A nanobody against a PLAT domain-containing protein

The target is a PLAT domain-containing protein from Trifolieae, and its sequence may represent a single domain: MFQIDETRLTGGSCNYLITIKTSCSSPPHTTDEIGLLIGDANGFELYVQRLDGPDSETFKQCSTISFEILGPCVGKICQLYLFRNGTDGWRPETVTVHYNEYPPVTFNYDIFIPQGVSSGFNYCDNKN

The starting binder is a nanobody of 112 residues: EVQLVESGGGLVQAGGSLRLSCVASGISDDLELLAWYRQPPGNERDWVATIFGELTFYADSVKGRFTVSRDNAKNTLYLQMNSLEPEDTATYYCWDAIRDIWGQGTLVTVSS

Predicted starting complex, target first:
């Protein structure tokens, strides 16, 4: 079970299915801390400091893995940020989130995640 | 290599039921993350339901009427559609989200 850090809550708990594809151009494996933040247009957020344990096989090159996360309920997801801390490196290709009755949302990364900064997308405006 | 084939579509009166099947072939691993989408005539493809292990997600428009399930021994994904409405008329597709593979679709027509 992933540890859930303090977030803004809408009440109760909700299931998130987060599927991450690691690029074939990524380092073969990583033990780096990989975290994410998911948010809606009202400032409610799900924050996961570390998606996996220290197992270097979780984000293996050319792999797809899914995480079931129980966390605070938010509205329609329109932003997602990844962050990485460590020396191994990591290049995600896509992150897809299944949540509630909303259509799944896919974030197309295909970039090397810089250490110590959040990398992601915010399209919470109404002009999608 | 991996192929998905939908079946079970057809013409049904409003209020009726249909069960769609999606059979996977050419696969050596378990199907883990599967979804149903539908494309109404002249419209974009819309998400219907997703299944991952025991976890299911449904679009608001079908919640309570549709049930997604799977039989891993047969590599088959099912969509049980009850209380069908004319607005459910569409070509229904299954999708393997891990492999990003789509089936060819099966047409469902709901008449009033």
């Amino acid at each position: 079970m992933f540890q859930i850090d303090e977030t803004r809550l809408t009440g109760g708990s909700c299931n998130y299915l987060i599927t991450i594809k690691t690029s074939c151009s990524s380092p073969p494996h990583t033990t780096d801390e990989i975290g994410l933040l998911i948010g809606d247009a009202n400032g409610f957020e799900l924050y996961v400091q570390r998606l996996d344990g220290p197992d270097s096989e979780t984000f293996k090159q050319c792999s797809t893995i899914s995480f079931e996360i129980l966390g605070p309920c938010v509205g329609k997801i329109c932003q997602l940020y990844l962050f990485r801390n460590g020396t191994d490196g990591w290049r995600p290709e896509t992150v897809t989130v299944h949540y509630n009755e909303y259509p799944p949302v896919t974030f197309n990364y295909d970039i090397f995640i810089p250490q110590g900064v959040s990398s992601g997308f915010n399209y919470c405006d109404n002009k999608n | 290599e991996v192929q998905l084939v939908e079946s079970g579509g057809g013409l049904v009166q409003a209020g009726g039921s249909l069960r769609l099947s999606c059979v996977a072939s050419g696969i050596s691993d378990d199907l883990e993350l599967l979804a149903w989408y539908r494309q109404p005539p002249g419209n974009e493809r819309d998400w219907v339901a997703t299944i991952f292990g025991e976890l299911t997600f449904y679009a608001d428009s079908v919640k309570g009427r549709f049930t997604v399930s799977r039989d891993n021994a047969k590599n088959t994904l099912y969509l049980q559609m009850n209380s069908l409405e004319p607005e459910d008329t569409a070509t229904y597709y299954c999708w393997d989200a891990i492999r990003d593979i789509w089936g060819q679709g099966t047409l469902v027509t709901v008449s009033s």

All structures and binding outcomes here are computed predictions, not assay results. Residues are numbered sequentially along each chain, not by an antibody convention.

The nanobody sits across a patch of target strands and an adjoining loop. From its CDR2, T50 hydrogen-bonds to target H98, while F52, L55 and F57 cover the surface around target L17 and E68. Binder L33 in CDR1 and I98 in CDR3 also reach the strands. Framework W47 lies along the target loop from E101 to P104, and framework D60 meets target E101. Each candidate is made from the best design so far, called the parent.

1. The first candidate combines L34M, F52Y, Y58M and I98D. In the parent, F52 rests on target L17, S66 and E68, I98 meets target T64, Y58 grazes target N100 and E101, and L34 has no steady contact. The predicted interaction gains strength, and this candidate becomes the parent. Y52 keeps the old ring's partners, D98 lets go of target T64, and binder D60 now lies near the like charge of target E101. These contacts do not explain the gain, and no single mutation can be credited.

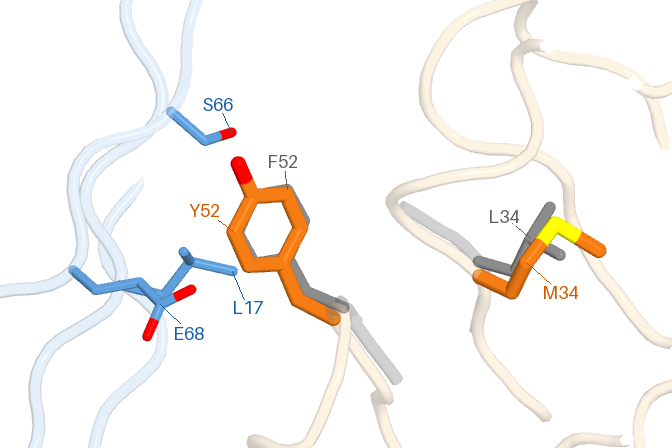
F52Y and L34M are shown with target L17, S66 and E68, with old side chains gray, new ones orange and target residues blue. Throughout, dashed lines are the polar contacts of just the one model drawn; the discussion ignores those that don't recur across predictions.

2. L33H, Y52S, L55I and F57I come together. Binder L33, Y52 and F57 all touch target L17, while L55 meets target N15 and E68. The variant is predicted to bind far worse, and the parent stays. It cannot be placed reliably on the target, perhaps because so much hydrophobic cover is removed at once.

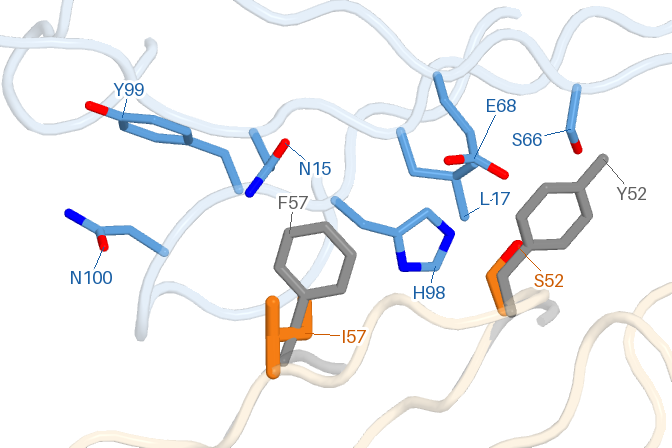
F57I and Y52S are laid onto the parent's pose near target L17, E68 and H98.

3. Y52D alone replaces the ring lying over target L17, S66 and E68. The prediction flags a large affinity loss, and the mutation is dropped. No dependable pose emerges. A carboxylate here would probably be poorly solvated beside target L17 and repelled by target E68.

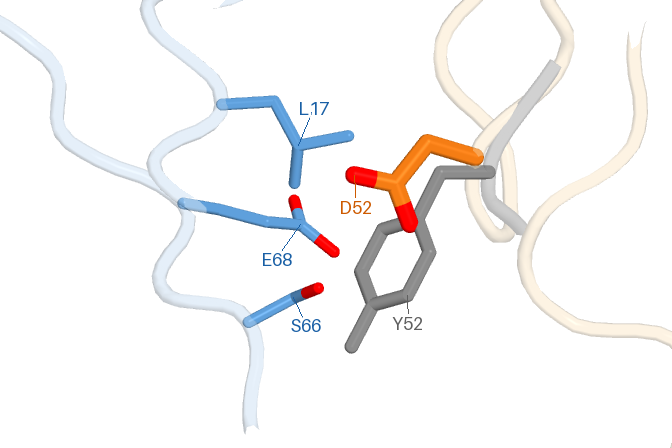
Y52D is laid onto the parent's pose beside target L17, S66 and E68.

4. G53R adds a long, positive side chain where glycine makes no steady contact. With it, the binder is expected to track the parent closely, so the parent is retained. R53 only brushes target E68, which suggests that the opposite charges form no useful pair.

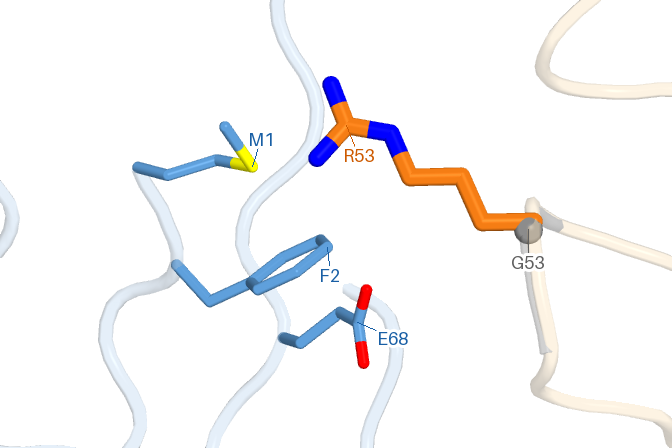
G53R is shown with target M1, F2 and E68.

5. A97I enlarges a CDR3 residue that has no stable partner on the target. In the model, it appears to leave the binder better at binding, and it is carried forward. I97 lightly touches target H98, while binder L33 loosens from target L17 and binder F57 from target N100. The extra bulk may fill space at the interface edge, but the contacts give no clear explanation.

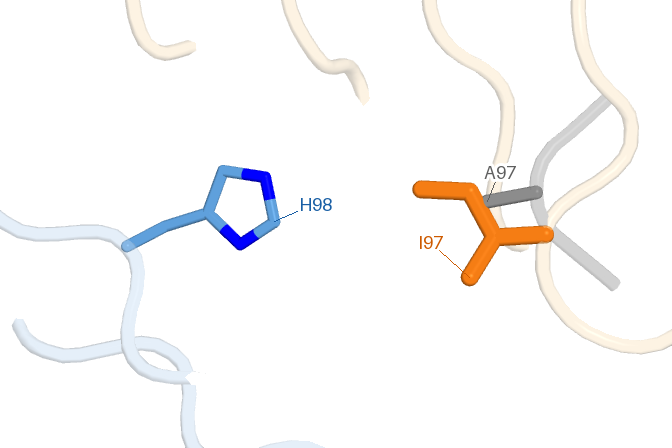
A97I is shown with target H98.

6. The next mutations are L33S, Y52I, L55E and F57H. Binder Y52 and F57 share target L17, L33 grazes it, and L55 lies against target N15 and E68. The computed interaction loses much of its strength, and the parent stands. No pose is convincing. Stripping nonpolar surface and placing an acid beside target E68 could both contribute.

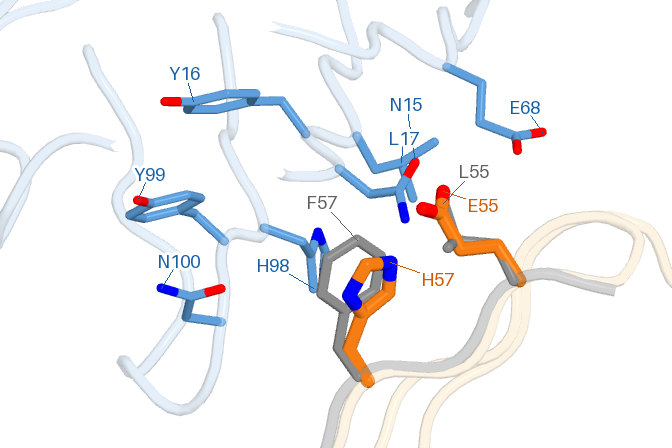
F57H and L55E are laid onto the parent's pose near target N15, L17, E68 and H98.

7. This candidate carries L33V, F57L, M58Y and D98T. F57 nestles against target L17, H98 and Y99, whereas the other three make only glancing contacts. Predicted binding is far worse, and the set is discarded. T98 gains a hydrogen bond to target T64 involving the backbone, but L57 retains only target H98. Leucine probably cannot span the surface that the ring covers.

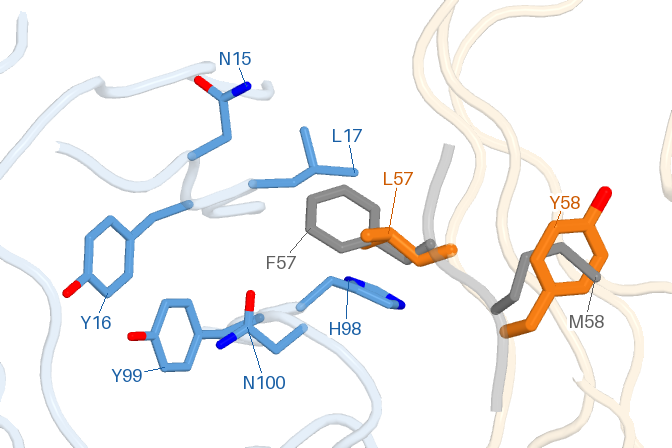
F57L and M58Y are shown with target L17, H98, Y99 and N100.

8. T56I alters a CDR2 residue with no steady target contact. The model flags a possible affinity loss, and the parent keeps its threonine. I56 makes no lasting contact either, so the interface does not explain the result.

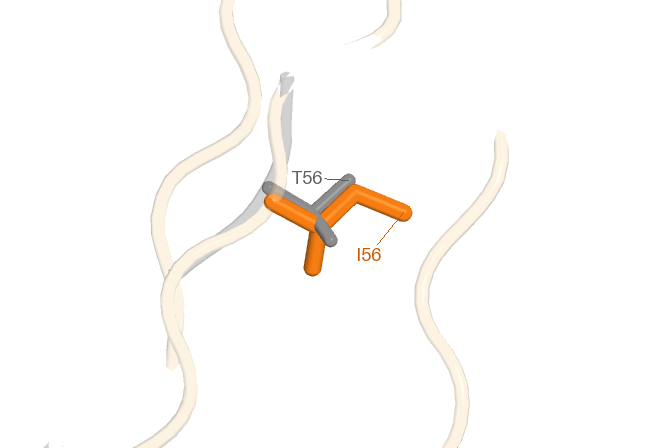
T56I is shown with no target residue near enough to draw.

9. S28T adds a methyl group to a CDR1 residue that does not engage the target. The binder is expected to match the parent, which stays in place. T28 likewise finds no partner, consistent with a position outside the interface.

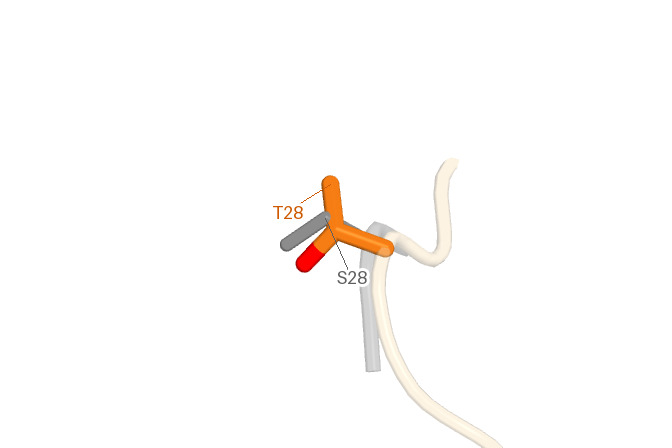
S28T is shown with no target residue within drawing range.

10. L33V, F57L, I97V and D98T are combined. F57 covers target L17, H98 and Y99, while binder L33, I97 and D98 skim the strands. The modelled binder appears worse at binding and is not kept. V33 now meets target L17, V97 meets target T19 and H98, and T98 hydrogen-bonds to target T64. However, L57 reaches only target H98 and N100, and binder L55 leaves target N15. The added packing may explain why the loss is smaller than in candidate 7.

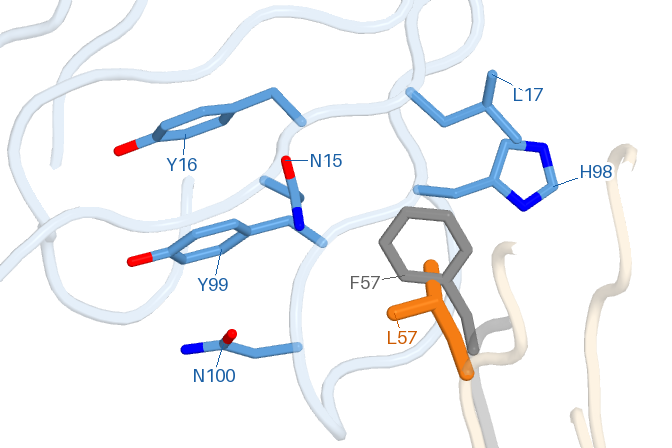
F57L is shown with target L17, H98, Y99 and N100.

11. This set comprises L33S, T50H, F57Q and A59R. T50 hydrogen-bonds to target H98, F57 presses against the same histidine, and L33 and A59 make marginal contacts. The predicted interaction is far weaker than the parent's, and the set is rejected. With no trustworthy pose, disruption around target H98 is only a plausible cause.

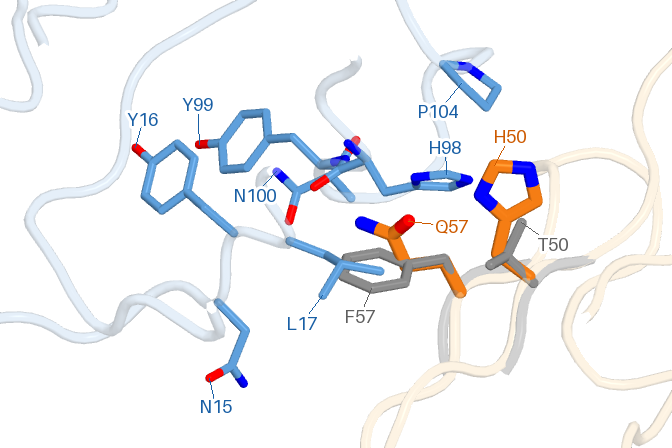
F57Q and T50H are laid onto the parent's pose near target L17, H98 and P104.

12. L55I moves the branch point of a side chain that touches target N15 and E68. The variant is predicted to bind worse, so leucine stays. I55 keeps target E68 but loses N15. Since the two side chains are isomers, shape is the likely cause.

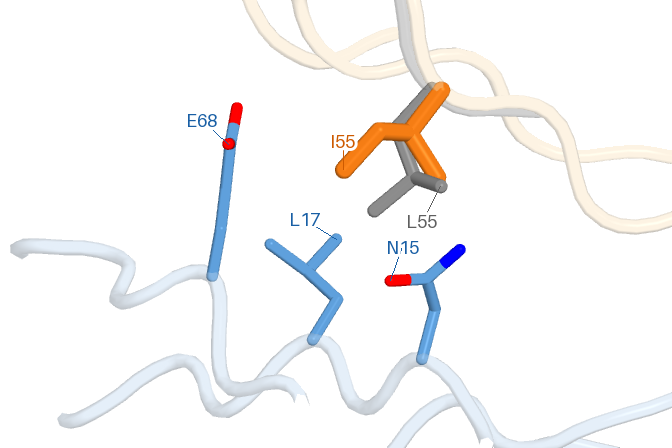
L55I is shown with target N15, L17 and E68.

13. Y52N, L55F, F57Y and D98Y are introduced together. Binder Y52 and F57 flank target L17, L55 meets target N15 and E68, and D98 brushes target T64. The calculation flags a large affinity loss, leaving the parent in place. No binding mode is assigned with confidence. The larger side chains may crowd the site, although their effects cannot be separated from that of N52.

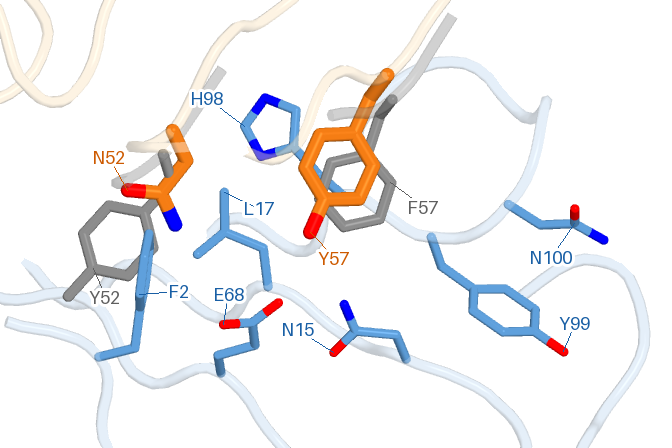
F57Y and Y52N are shown with target N15, L17, E68 and H98.

14. This candidate joins Y52S, G53R, T56I and M58Y. Y52 rests on target L17 and S66, M58 grazes target N100 and E101, and G53 and T56 lack steady contacts. With these mutations, the binder is expected to outbind the parent, and all four are carried forward. S52 still touches target L17 and now hydrogen-bonds to target E68, as do the backbones of binder R53 and E54. Binder F57 also gains target N15. A small residue at 52 may let CDR2 close around the glutamate. In the earlier predictions G53R alone is neutral, T56I alone is harmful and Y52S belongs to a much weaker candidate, so the benefit seems to depend on context.

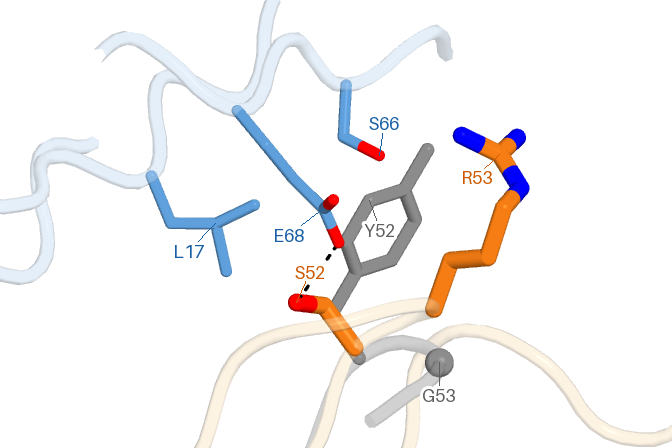
Y52S and G53R are shown with target L17, S66 and E68.

15. A59L enlarges a residue in faint contact with target E101. In the model, it appears to weaken binding, and alanine is retained. L59 reaches target P103, and binder D60 gains a hydrogen bond to target E101 between their backbones. These added contacts leave the loss unexplained.

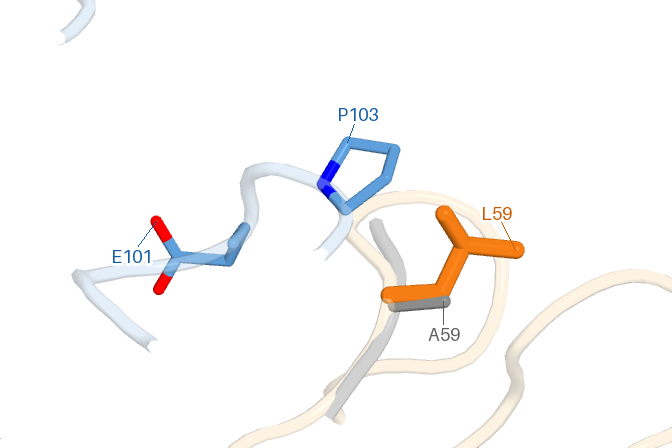
A59L is shown with target E101 and P103.

16. S52I replaces the serine that touches target L17 and hydrogen-bonds to target E68. The computed interaction weakens sharply, and serine stays. The variant has no reliable pose. Isoleucine lacks the hydroxyl, and its branching near the backbone may obstruct the loop in a way that serine and the flat aromatic rings do not.

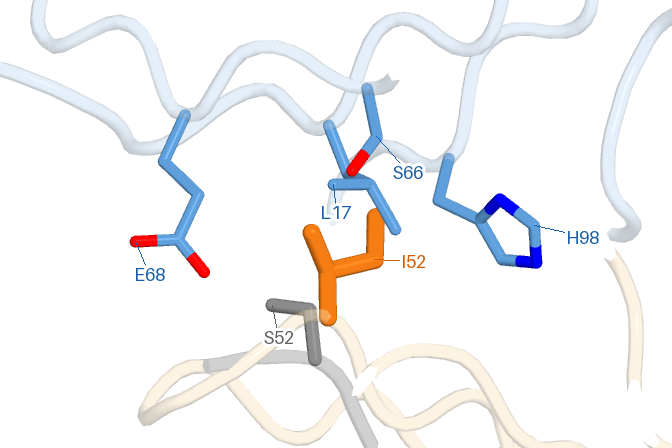
S52I is laid onto the parent's pose beside target L17, S66, E68 and H98.

17. L33F, T50H, R53S and L55I are tried together. T50 hydrogen-bonds to target H98 and the R53 backbone to target E68, while L55 meets target N15 and E68 and L33 skims the strands. Predicted binding is far worse, and the parent stands. The pose shifts: F33 reaches target M1, L17 and E68, S53 bonds to target N15 and E68, and binder Y37 bonds to target H98 in place of residue 50. I55 loses steady contact, and binder S52 and E54 lose their bonds to target E68. The new contacts apparently cannot replace the parent's CDR2 fit.

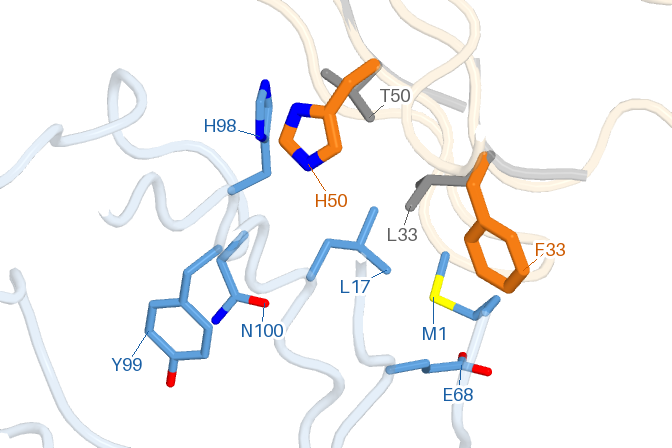
L33F and T50H are shown near target M1, L17, E68 and H98, with the parent laid onto the new pose.

18. The mutations are S52Y, R53K, F57L and D98T. S52 and R53 hold target E68, F57 spreads over target N15 to L17 and H98 to N100, and binder D98 grazes target T64. The prediction flags a large affinity loss, and none is kept. Y52 lies on target L17 and S66, binder K53 and E54 disengage from target E68, and L57 keeps only target H98. These losses probably outweigh a new salt bridge between binder D100 and target K21.

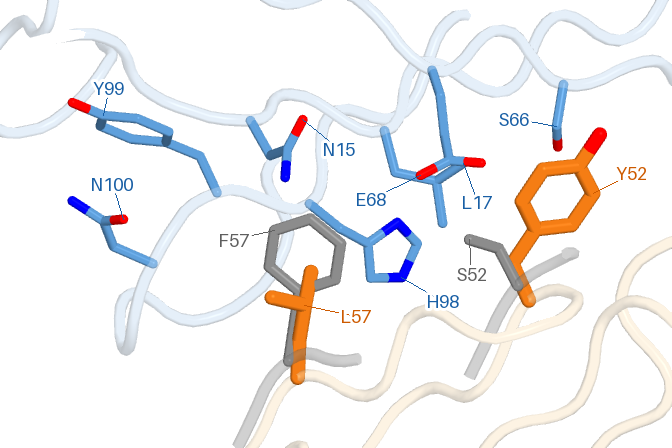
F57L and S52Y are shown with target L17, S66, E68 and H98.

19. E54P changes a residue that lies against target E68 and hydrogen-bonds to it through the backbone. The binder is expected to fall far short of the parent, and the mutation is dropped. No credible pose is found. Proline has no amide hydrogen and restricts the backbone, so it probably breaks that bond or distorts the turn.

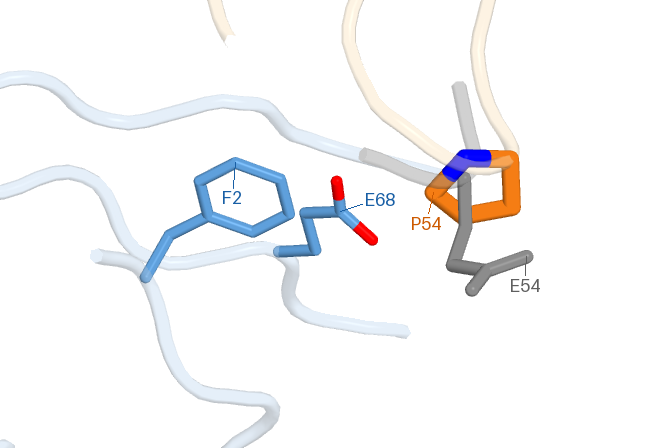
E54P is shown with target F2 and E68.

The best design overall is candidate 14: EVQLVESGGGLVQAGGSLRLSCVASGISDDLELMAWYRQPPGNERDWVATISRELIFYADSVKGRFTVSRDNAKNTLYLQMNSLEPEDTATYYCWDIDRDIWGQGTLVTVSS

It differs from the start by L34M, F52S, G53R, T56I, A97I and I98D, position 58 having returned to tyrosine. It is predicted to bind far better than the start, and its interface is modelled with confidence.

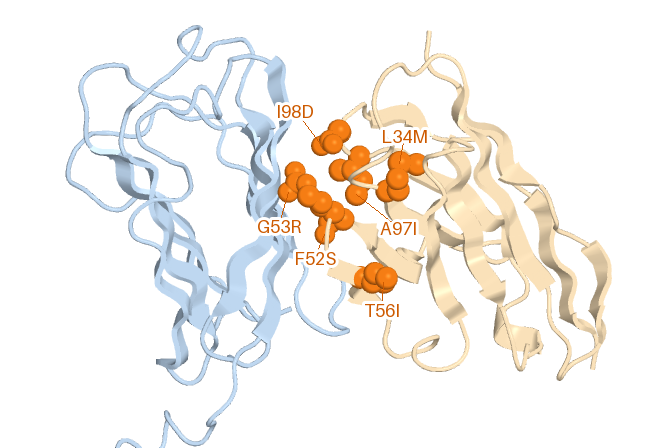
The final complex is shown with the target pale blue, the binder pale orange and the side chains that differ from the start as orange spheres.

For this target, the predictions favor an interface carried by CDR2. They favor phenylalanine at binder position 57, spanning target L17 and H98. Every candidate that replaces it fares worse, although none changes it alone. Leucine at 55 reaches target N15, and threonine at 50 supplies a compact hydrogen-bonding partner for target H98. Framework W47 and D60, never mutated, hold the target loop, and isoleucine is preferred to alanine at binder position 97.

Around target E68, the favored arrangement is a small hydroxyl side chain at binder position 52, with backbone hydrogen bonds from R53 and E54. An aromatic ring at 52 is also accommodated, but without that network. The predictions argue against aspartate or isoleucine at 52, proline at 54, isoleucine at 55, leucine at 59, and replacing several central hydrophobic residues at once. Extra contacts at the margins are not expected to make up for a disturbed CDR2.